User: A phenylalanine sits on a helix of my target, a YolD-like family protein from Priestia. How does my nanobody meet it?

Target: MNKQPEASQPLLTEEQMEQINFTLIEALHTNKQVYLTYYKNGHRITETGFIQFVDSLGNLFVFIDEVFELKNKMRLSELIDVRFV

Starting nanobody: QVQLVETGGGLVQPGGSLRLSCTASGFTISKSNMYWVRQAPGKGLEWLSGISGKGGETSYARSVKGRFTISRDNAKNTLYLQMNSLQPDDTAVYFCVKLAPVSGGGGGMDYWGQGTQVTVSS

The two are predicted to dock like this:
């Protein structure tokens, strides 16, 4: 059985990016739990956790997942979706 | 060229109300996420509220939820913050802010108004 080809990173519309930005900023400042979907190594990954830090100039954010693993250097440009739990 | 100009600050007694205005030029506010942020004397910046571009969703910090209301008038390209039940702890310089896009590798700059002083005092 052949593996599916590696998925390409999806293109986001301006509206999708605007909504992600809005939810990300609210999540950062309210410390509310989110479902985070991002692209990594050709795969779409969804995790649950909290936004800890956002550096828009550096294209970085910091996320701590539901098992309290801190994830540094996550790229804002690879973010596909953020929504509240 | 993006500009944000806040007005409506002033001196008010505890329990009073003020409405802040932020007139935008160089972009259409209904297509941008917009925010209010304040800085109290000797303190850091505090995010207060946001309104999304499309859809007009609103969000609030716990410290102001129920007392403050963000809104906009798209025809006037103007953002508002209605502040009710003001207390001395609300004394600060209030800024309206357009943040640069953060997702999708977007470019651009954050834009801030000059700020308007709100003083809540007996």
């Amino acid at each position: 059985m052949n593996k599916q080809p590696e998925a390409s990173q999806p293109l986001l519309t301006e509206e999708q990016m605007e909504q992600i930005n809005f939810t990300l900023i609210e999540a950062l400042h309210t410390n509310k739990q989110v479902y985070l979907t991002y692209y990594k190594n050709g795969h779409r990954i969804t995790e649950t956790g909290f936004i800890q830090f956002v550096d828009s100039l550096g294209n970085l954010f910091v996320f701590i997942d539901e098992v309290f693993e801190l994830k540094n250097k996550m790229r804002l440009s690879e973010l596909i979706d953020v929504r509240f739990v | 060229q993006v500009q944000l100009v806040e007005t409506g600050g002033g001196l008010v007694q505890p329990g009073g109300s003020l409405r802040l205005s932020c007139t935008a030029s160089g972009f259409t506010i209904s297509k941008s996420n917009m925010y209010w942020v304040r800085q109290a004397p000797g303190k850091g910046l505090e995010w207060l509220s946001g309104i999304s571009g499309k859809g007009g969703e609103t969000s609030y910090a716990r410290s102001v939820k129920g007392r403050f209301t963000i809104s906009r008038d798209n025809a006037k390209n103007t953002l508002y913050l209605q502040m009710n039940s003001l207390q001395p702890d609300d004394t600060a310089v209030y800024f309206c802010v357009k943040l640069a896009p953060v997702s999708g590798g977007g470019g651009g700059m954050d834009y801030w108004g000059q700020g308007t002083q709100v003083t809540v005092s007996s």

Expert: That is target Phe22, surrounded by binder Asn33, Tyr35, Ser52 and Ser59. Every structure and binding effect here is computed, not measured. Each mutant is compared with its parent, the best design so far.

User: Binder Pro101, in CDR3, grazes target Asn21. Does P101H disrupt association?

Expert: No, predicted association is essentially unaffected, so the parent stays. His101 hydrogen-bonds to target Glu18, but binder Ser103 loses its bonds to target Asn21, perhaps cancelling the gain.

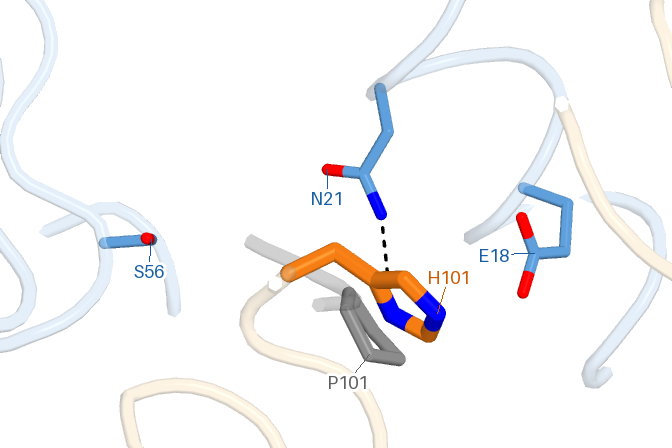
P101H, with the old side chain gray, the new orange, and target Glu18, Asn21 and Ser56 blue. The close-ups each come from a single predicted structure, whose polar contacts are dashed; the text counts only contacts that most of the models share.

User: In CDR1, Asn33 bonds to the target's Glu18 backbone and touches Phe22, while Tyr35 rests against target Phe22 and Ile25. Would N33K with Y35F be a step backward?

Expert: Yes, predicted binding worsens sharply. No reliable pose emerges, and neither replacement can be singled out.

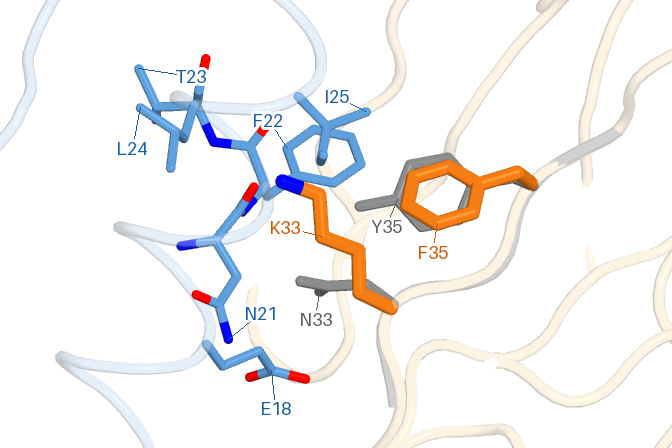
N33K and Y35F laid onto the parent's pose, near target Glu18, Phe22 and Ile25.

User: In CDR3, Ser103 bonds to target Met17 and Asn21 and touches Ile20, while Gly104 makes only glancing contact. What happens with S103L plus G104L?

Expert: Predicted binding goes up, and this becomes the parent. Leu103 keeps the backbone bond to target Asn21 and nestles among Met17, Ile20, Leu76 and Leu79, a nonpolar patch that probably suits leucine better than serine. Leu104 finds no stable contact.

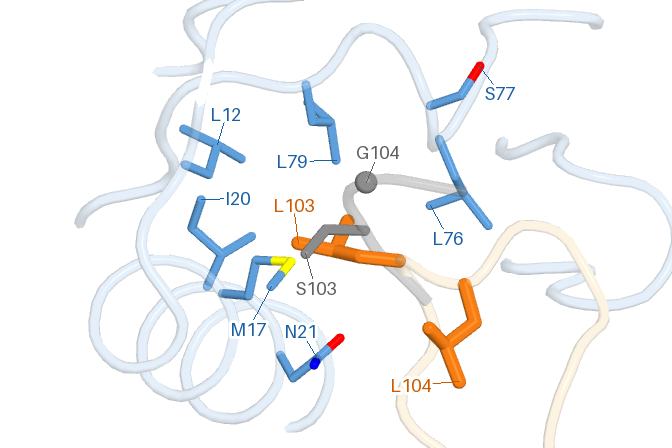
S103L and G104L beside target Met17, Ile20, Leu76 and Leu79.

User: In CDR2, Ile51 skims target Phe22, while Glu57 touches that ring and bonds to target Gln19. Is I51M with E57D an upgrade?

Expert: No, more of a predicted sidegrade, and it is not kept. Met51 stays marginal, the shorter Asp57 hardly reaches the target, and binder Lys54 loses its salt bridge to target Glu15. Those contacts may contribute little.

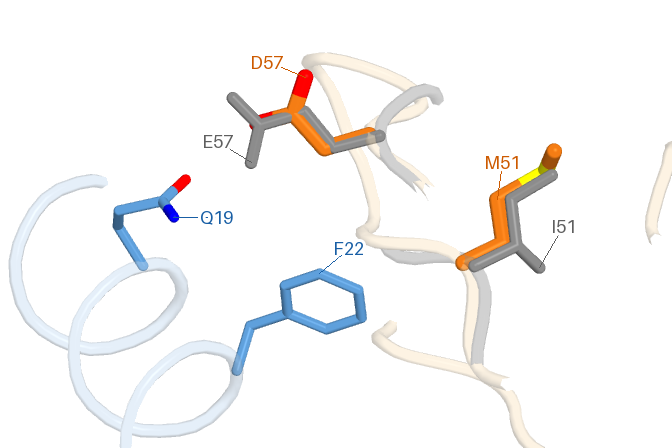
E57D and I51M near target Gln19 and Phe22.

User: Gly50, in CDR2, brushes target Phe22, as Pro101 does target Asn21. Can G50P with P101L be regarded as beneficial?

Expert: No, it is predicted to be highly detrimental, with no dependable pose. Proline might distort the backbone, but its effect is not isolated.

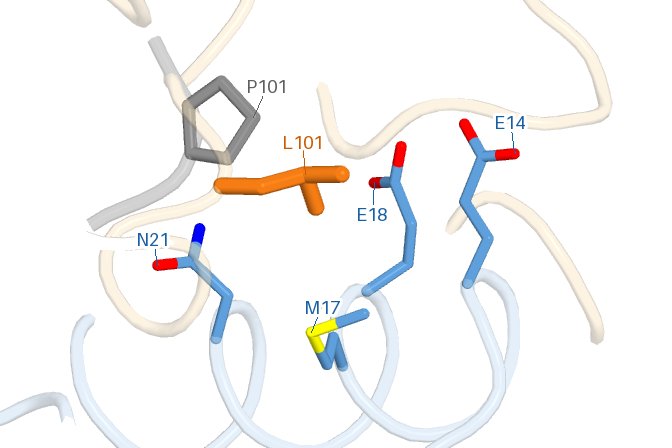
P101L near target Met17, Glu18 and Asn21.

User: Gly106, in CDR3, just reaches target Ser56. Does G106Y leave binding unchanged?

Expert: Yes, modelled binding is about the same, and the parent stays. The tyrosine finds no steady partner, which may explain why.

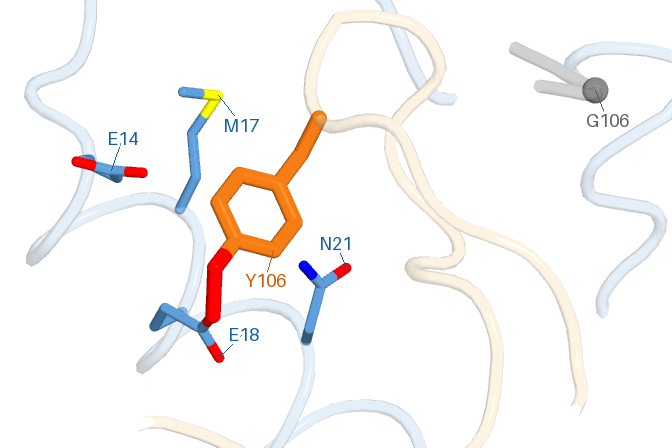
G106Y, with the parent laid onto the new pose, near target Met17, Glu18 and Asn21.

User: Binder Tyr35 touches target Phe22 and Ile25, and CDR3's Gly105 grazes target Ser56. Does Y35F with G105S disrupt association?

Expert: Yes, predicted association weakens. Phe35 keeps the same partners and Ser105 has no lasting one, so contacts do not explain it. The lost hydroxyl or reduced loop flexibility could matter.

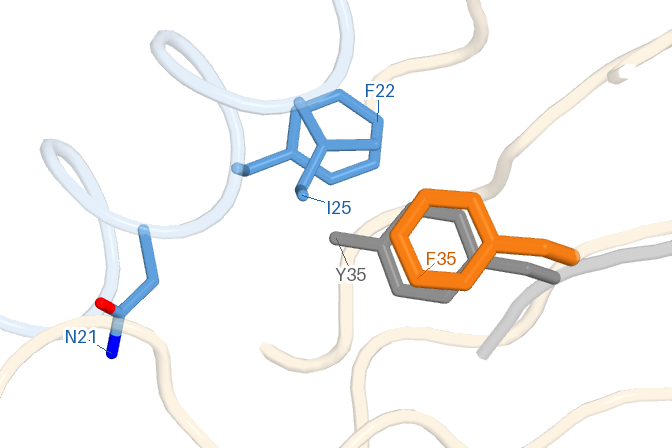
Y35F beside target Asn21, Phe22 and Ile25.

User: Binder Asn33 meets target Glu18 and Phe22, and Gly106 skims target Ser56. Would N33F with G106S be a step backward?

Expert: Yes, a large one in the prediction, leaving the pose uncertain. Phenylalanine cannot make asparagine's side-chain hydrogen bond, though G106S may also contribute.

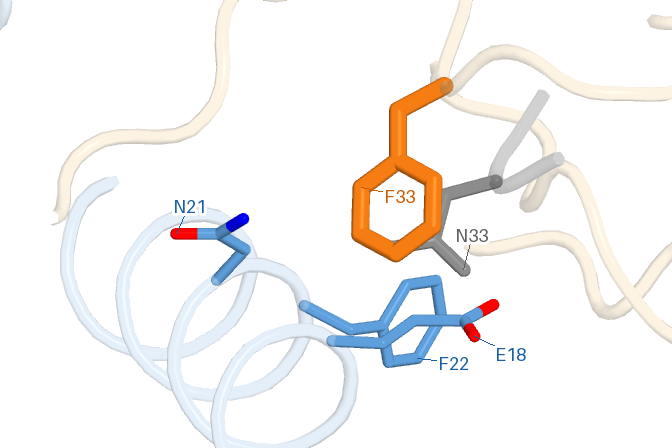
N33F near target Glu18, Asn21 and Phe22.

User: What happens with Y35L alone, replacing the binder ring that lies against target Phe22 and Ile25?

Expert: Predicted binding drops steeply, and no convincing pose remains. Being hydrophobic is apparently not enough here: leucine lacks tyrosine's reach, flat face and hydroxyl.

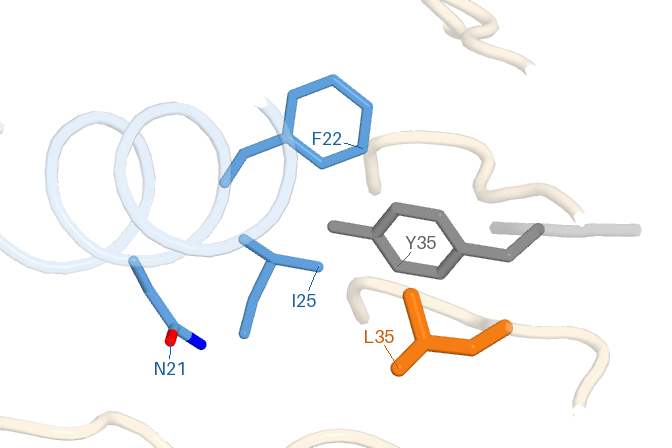
Y35L near target Asn21, Phe22 and Ile25.

User: CDR2's Gly50 and Thr58 both lightly touch target Phe22. Is G50M with T58M an upgrade?

Expert: No, a severe predicted downgrade, without a trustworthy pose. Both mutants replacing Gly50 fare badly, hinting at limited room there, though each carries another replacement.

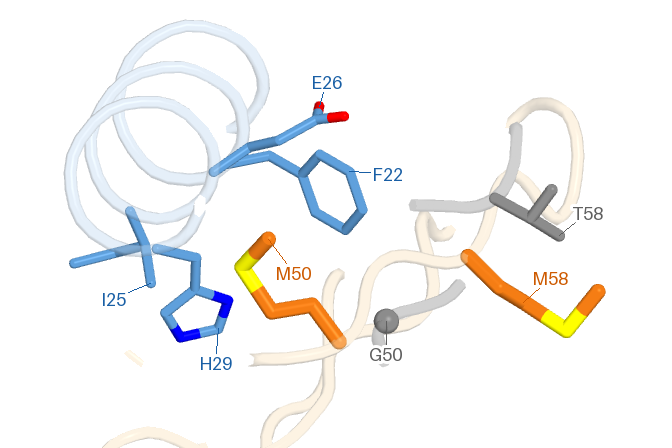
G50M and T58M near target Phe22, Ile25, Glu26 and His29.

User: In CDR2, Ile51 grazes target Phe22, and Ser59 sits against target Phe22 and Glu26. Is I51N with S59M beneficial for engagement?

Expert: No, it is computed to be very detrimental, and the binder cannot be placed reliably. Asn51 might unsettle the nanobody's core, or Met59 might crowd the target helix.

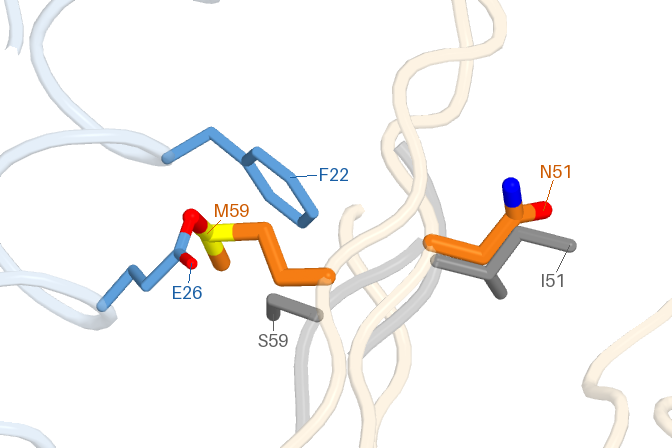
S59M and I51N near target Phe22 and Glu26.

User: Binder Glu57 contacts target Gln19 and Phe22, while CDR3's Val102 contacts target Asn21, Val54 and Ser56. Does E57R with V102L leave binding unchanged?

Expert: No, predicted binding goes up, and both replacements join the parent. Arg57 hydrogen-bonds to target Thr23 as well as Gln19. Leu102 keeps the backbone bond to target Asn21 and now reaches Leu24 and Ile25. Longer reach plausibly helps at either position, but the credit cannot be divided.

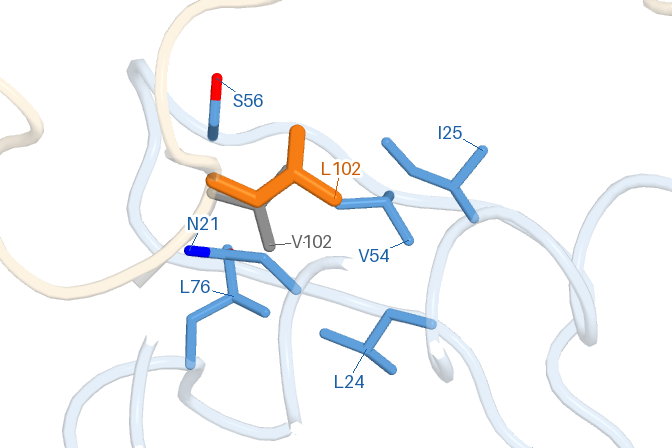
V102L among target Asn21, Leu24, Ile25 and Val54.

User: In this parent, binder Leu104 leans on target Met17. Does L104G disrupt association?

Expert: No, predicted association is promoted, making this the parent. Gly104 scarcely meets target Met17, but binder Leu103 regains contact with target Leu79. Glycine may let the loop settle, suggesting that the earlier paired gain comes from S103L.

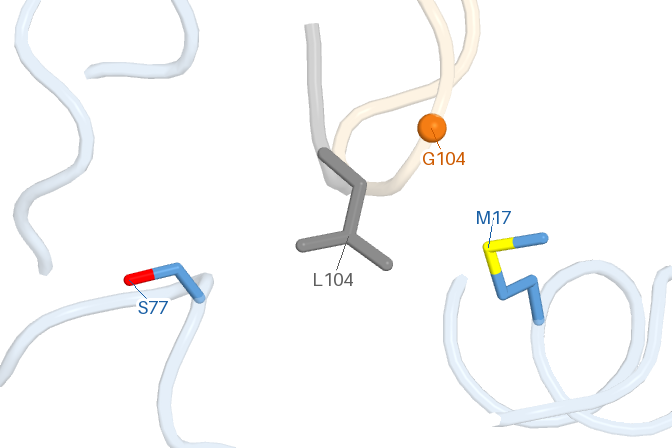
L104G near target Met17 and Ser77.

User: Binder Tyr35 and Ser59 flank target Phe22, also touching Ile25 and Glu26 respectively. Would Y35K with S59R be a step backward?

Expert: Yes, modelled binding is far worse, with no settled pose. Long, charged side chains may fit poorly around that nonpolar ring.

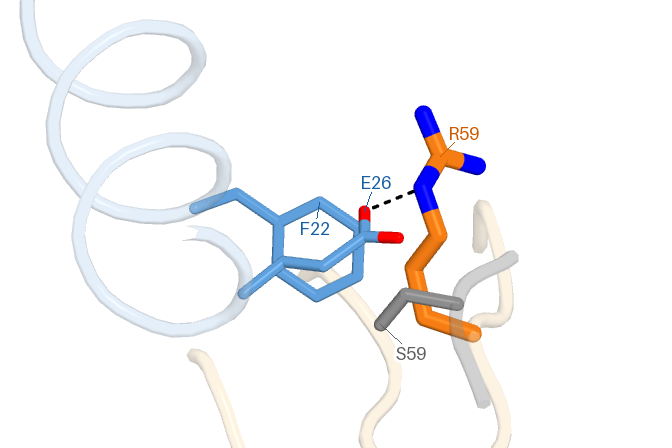
S59R near target Phe22 and Glu26.

User: Binder Asn33 bonds to the target's Glu18 backbone, and Leu103 touches target Ile20, Leu76 and Leu79. What happens with N33F plus L103F?

Expert: Predicted binding falls sharply. Both rings touch more of the target, Phe33 adding Ile25 among others and Phe103 adding Leu12 and Met17. However, Asn33's hydrogen bond disappears, along with some CDR2 bonding to target Gln19. Extra bulk apparently does not compensate.

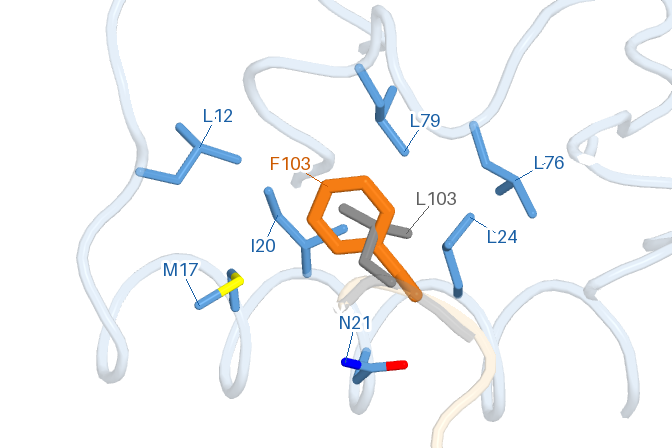
L103F among target Leu12, Met17, Ile20, Leu76 and Leu79.

User: Binder Asn33 and CDR2's Ser52 both lie against target Phe22. Is N33Y with S52Y an upgrade?

Expert: No, a large predicted downgrade. Both new tyrosines touch Phe22, but binder Tyr35 loses it, and the hydrogen bonds from binder positions 33 and 54 vanish. The rings may be crowding out their neighbours.

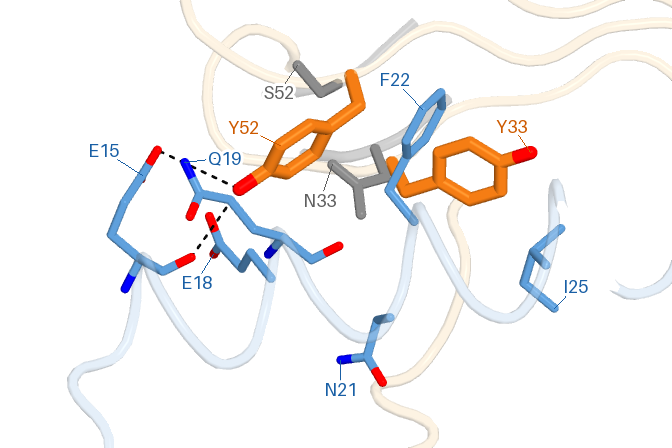
N33Y and S52Y around target Glu18, Phe22 and Ile25.

User: Binder Asn33 bonds to target Glu18, while CDR2's Lys54 touches target Glu15 and bonds through its backbone to Glu18 and Gln19. Can N33T with K54S be considered beneficial?

Expert: No, it is predicted to be strongly detrimental. Ser54 bonds to target Glu18, and binder Arg57 gains a salt bridge to target Glu26. Yet Thr33 lacks asparagine's bond, and binder Tyr35 loses target Phe22. Since threonine is small, that missing bond fits the Asn33 mutants better than bulk does, though none isolates it.

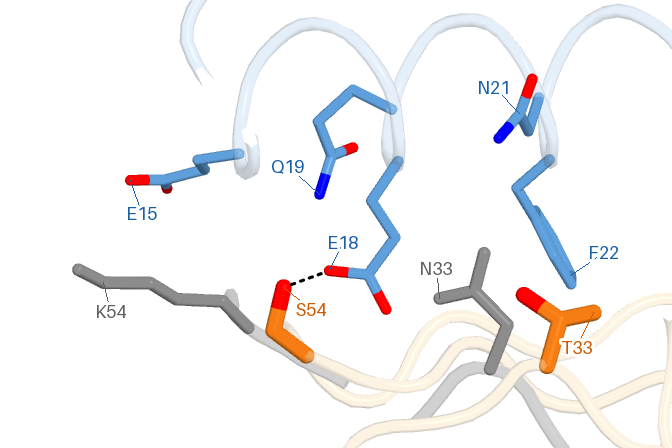
K54S and N33T near target Glu15, Glu18, Gln19 and Phe22.

User: Which design comes out best?

Expert: The one carrying E57R, V102L and S103L, with glycine restored at 104. Its predicted binding is far better than the start's, and its modelled interface is moderately confident.

Best design: QVQLVETGGGLVQPGGSLRLSCTASGFTISKSNMYWVRQAPGKGLEWLSGISGKGGRTSYARSVKGRFTISRDNAKNTLYLQMNSLQPDDTAVYFCVKLAPLLGGGGGMDYWGQGTQVTVSS

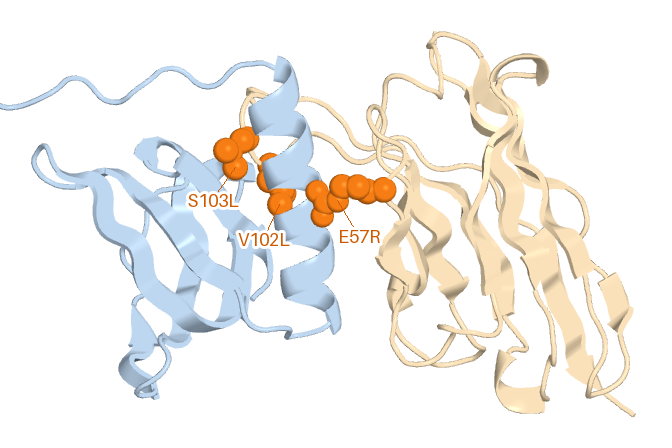
The whole complex, target pale blue and binder pale orange, with side chains that differ from the start as orange spheres.

User: What does this target want from a binder?

Expert: The predictions favor nonpolar CDR3 side chains: Leu102 against target Leu24, Ile25 and Val54, and Leu103 against target Ile20, Leu76 and Leu79. Both bond through their backbones to target Asn21, followed by a flexible Gly104.

Around target Phe22, they favor the binder's aromatic Tyr35, hydrogen-bonding Asn33, small residues at 50, 52 and 59, and a long, polar Arg57 reaching target Gln19 and Thr23. Only the preferences at 35 and 104 rest on single replacements; the others are inferred from pairs. Avoid crowding Phe22, removing Tyr35's ring or trading Asn33's hydrogen bond for extra packing.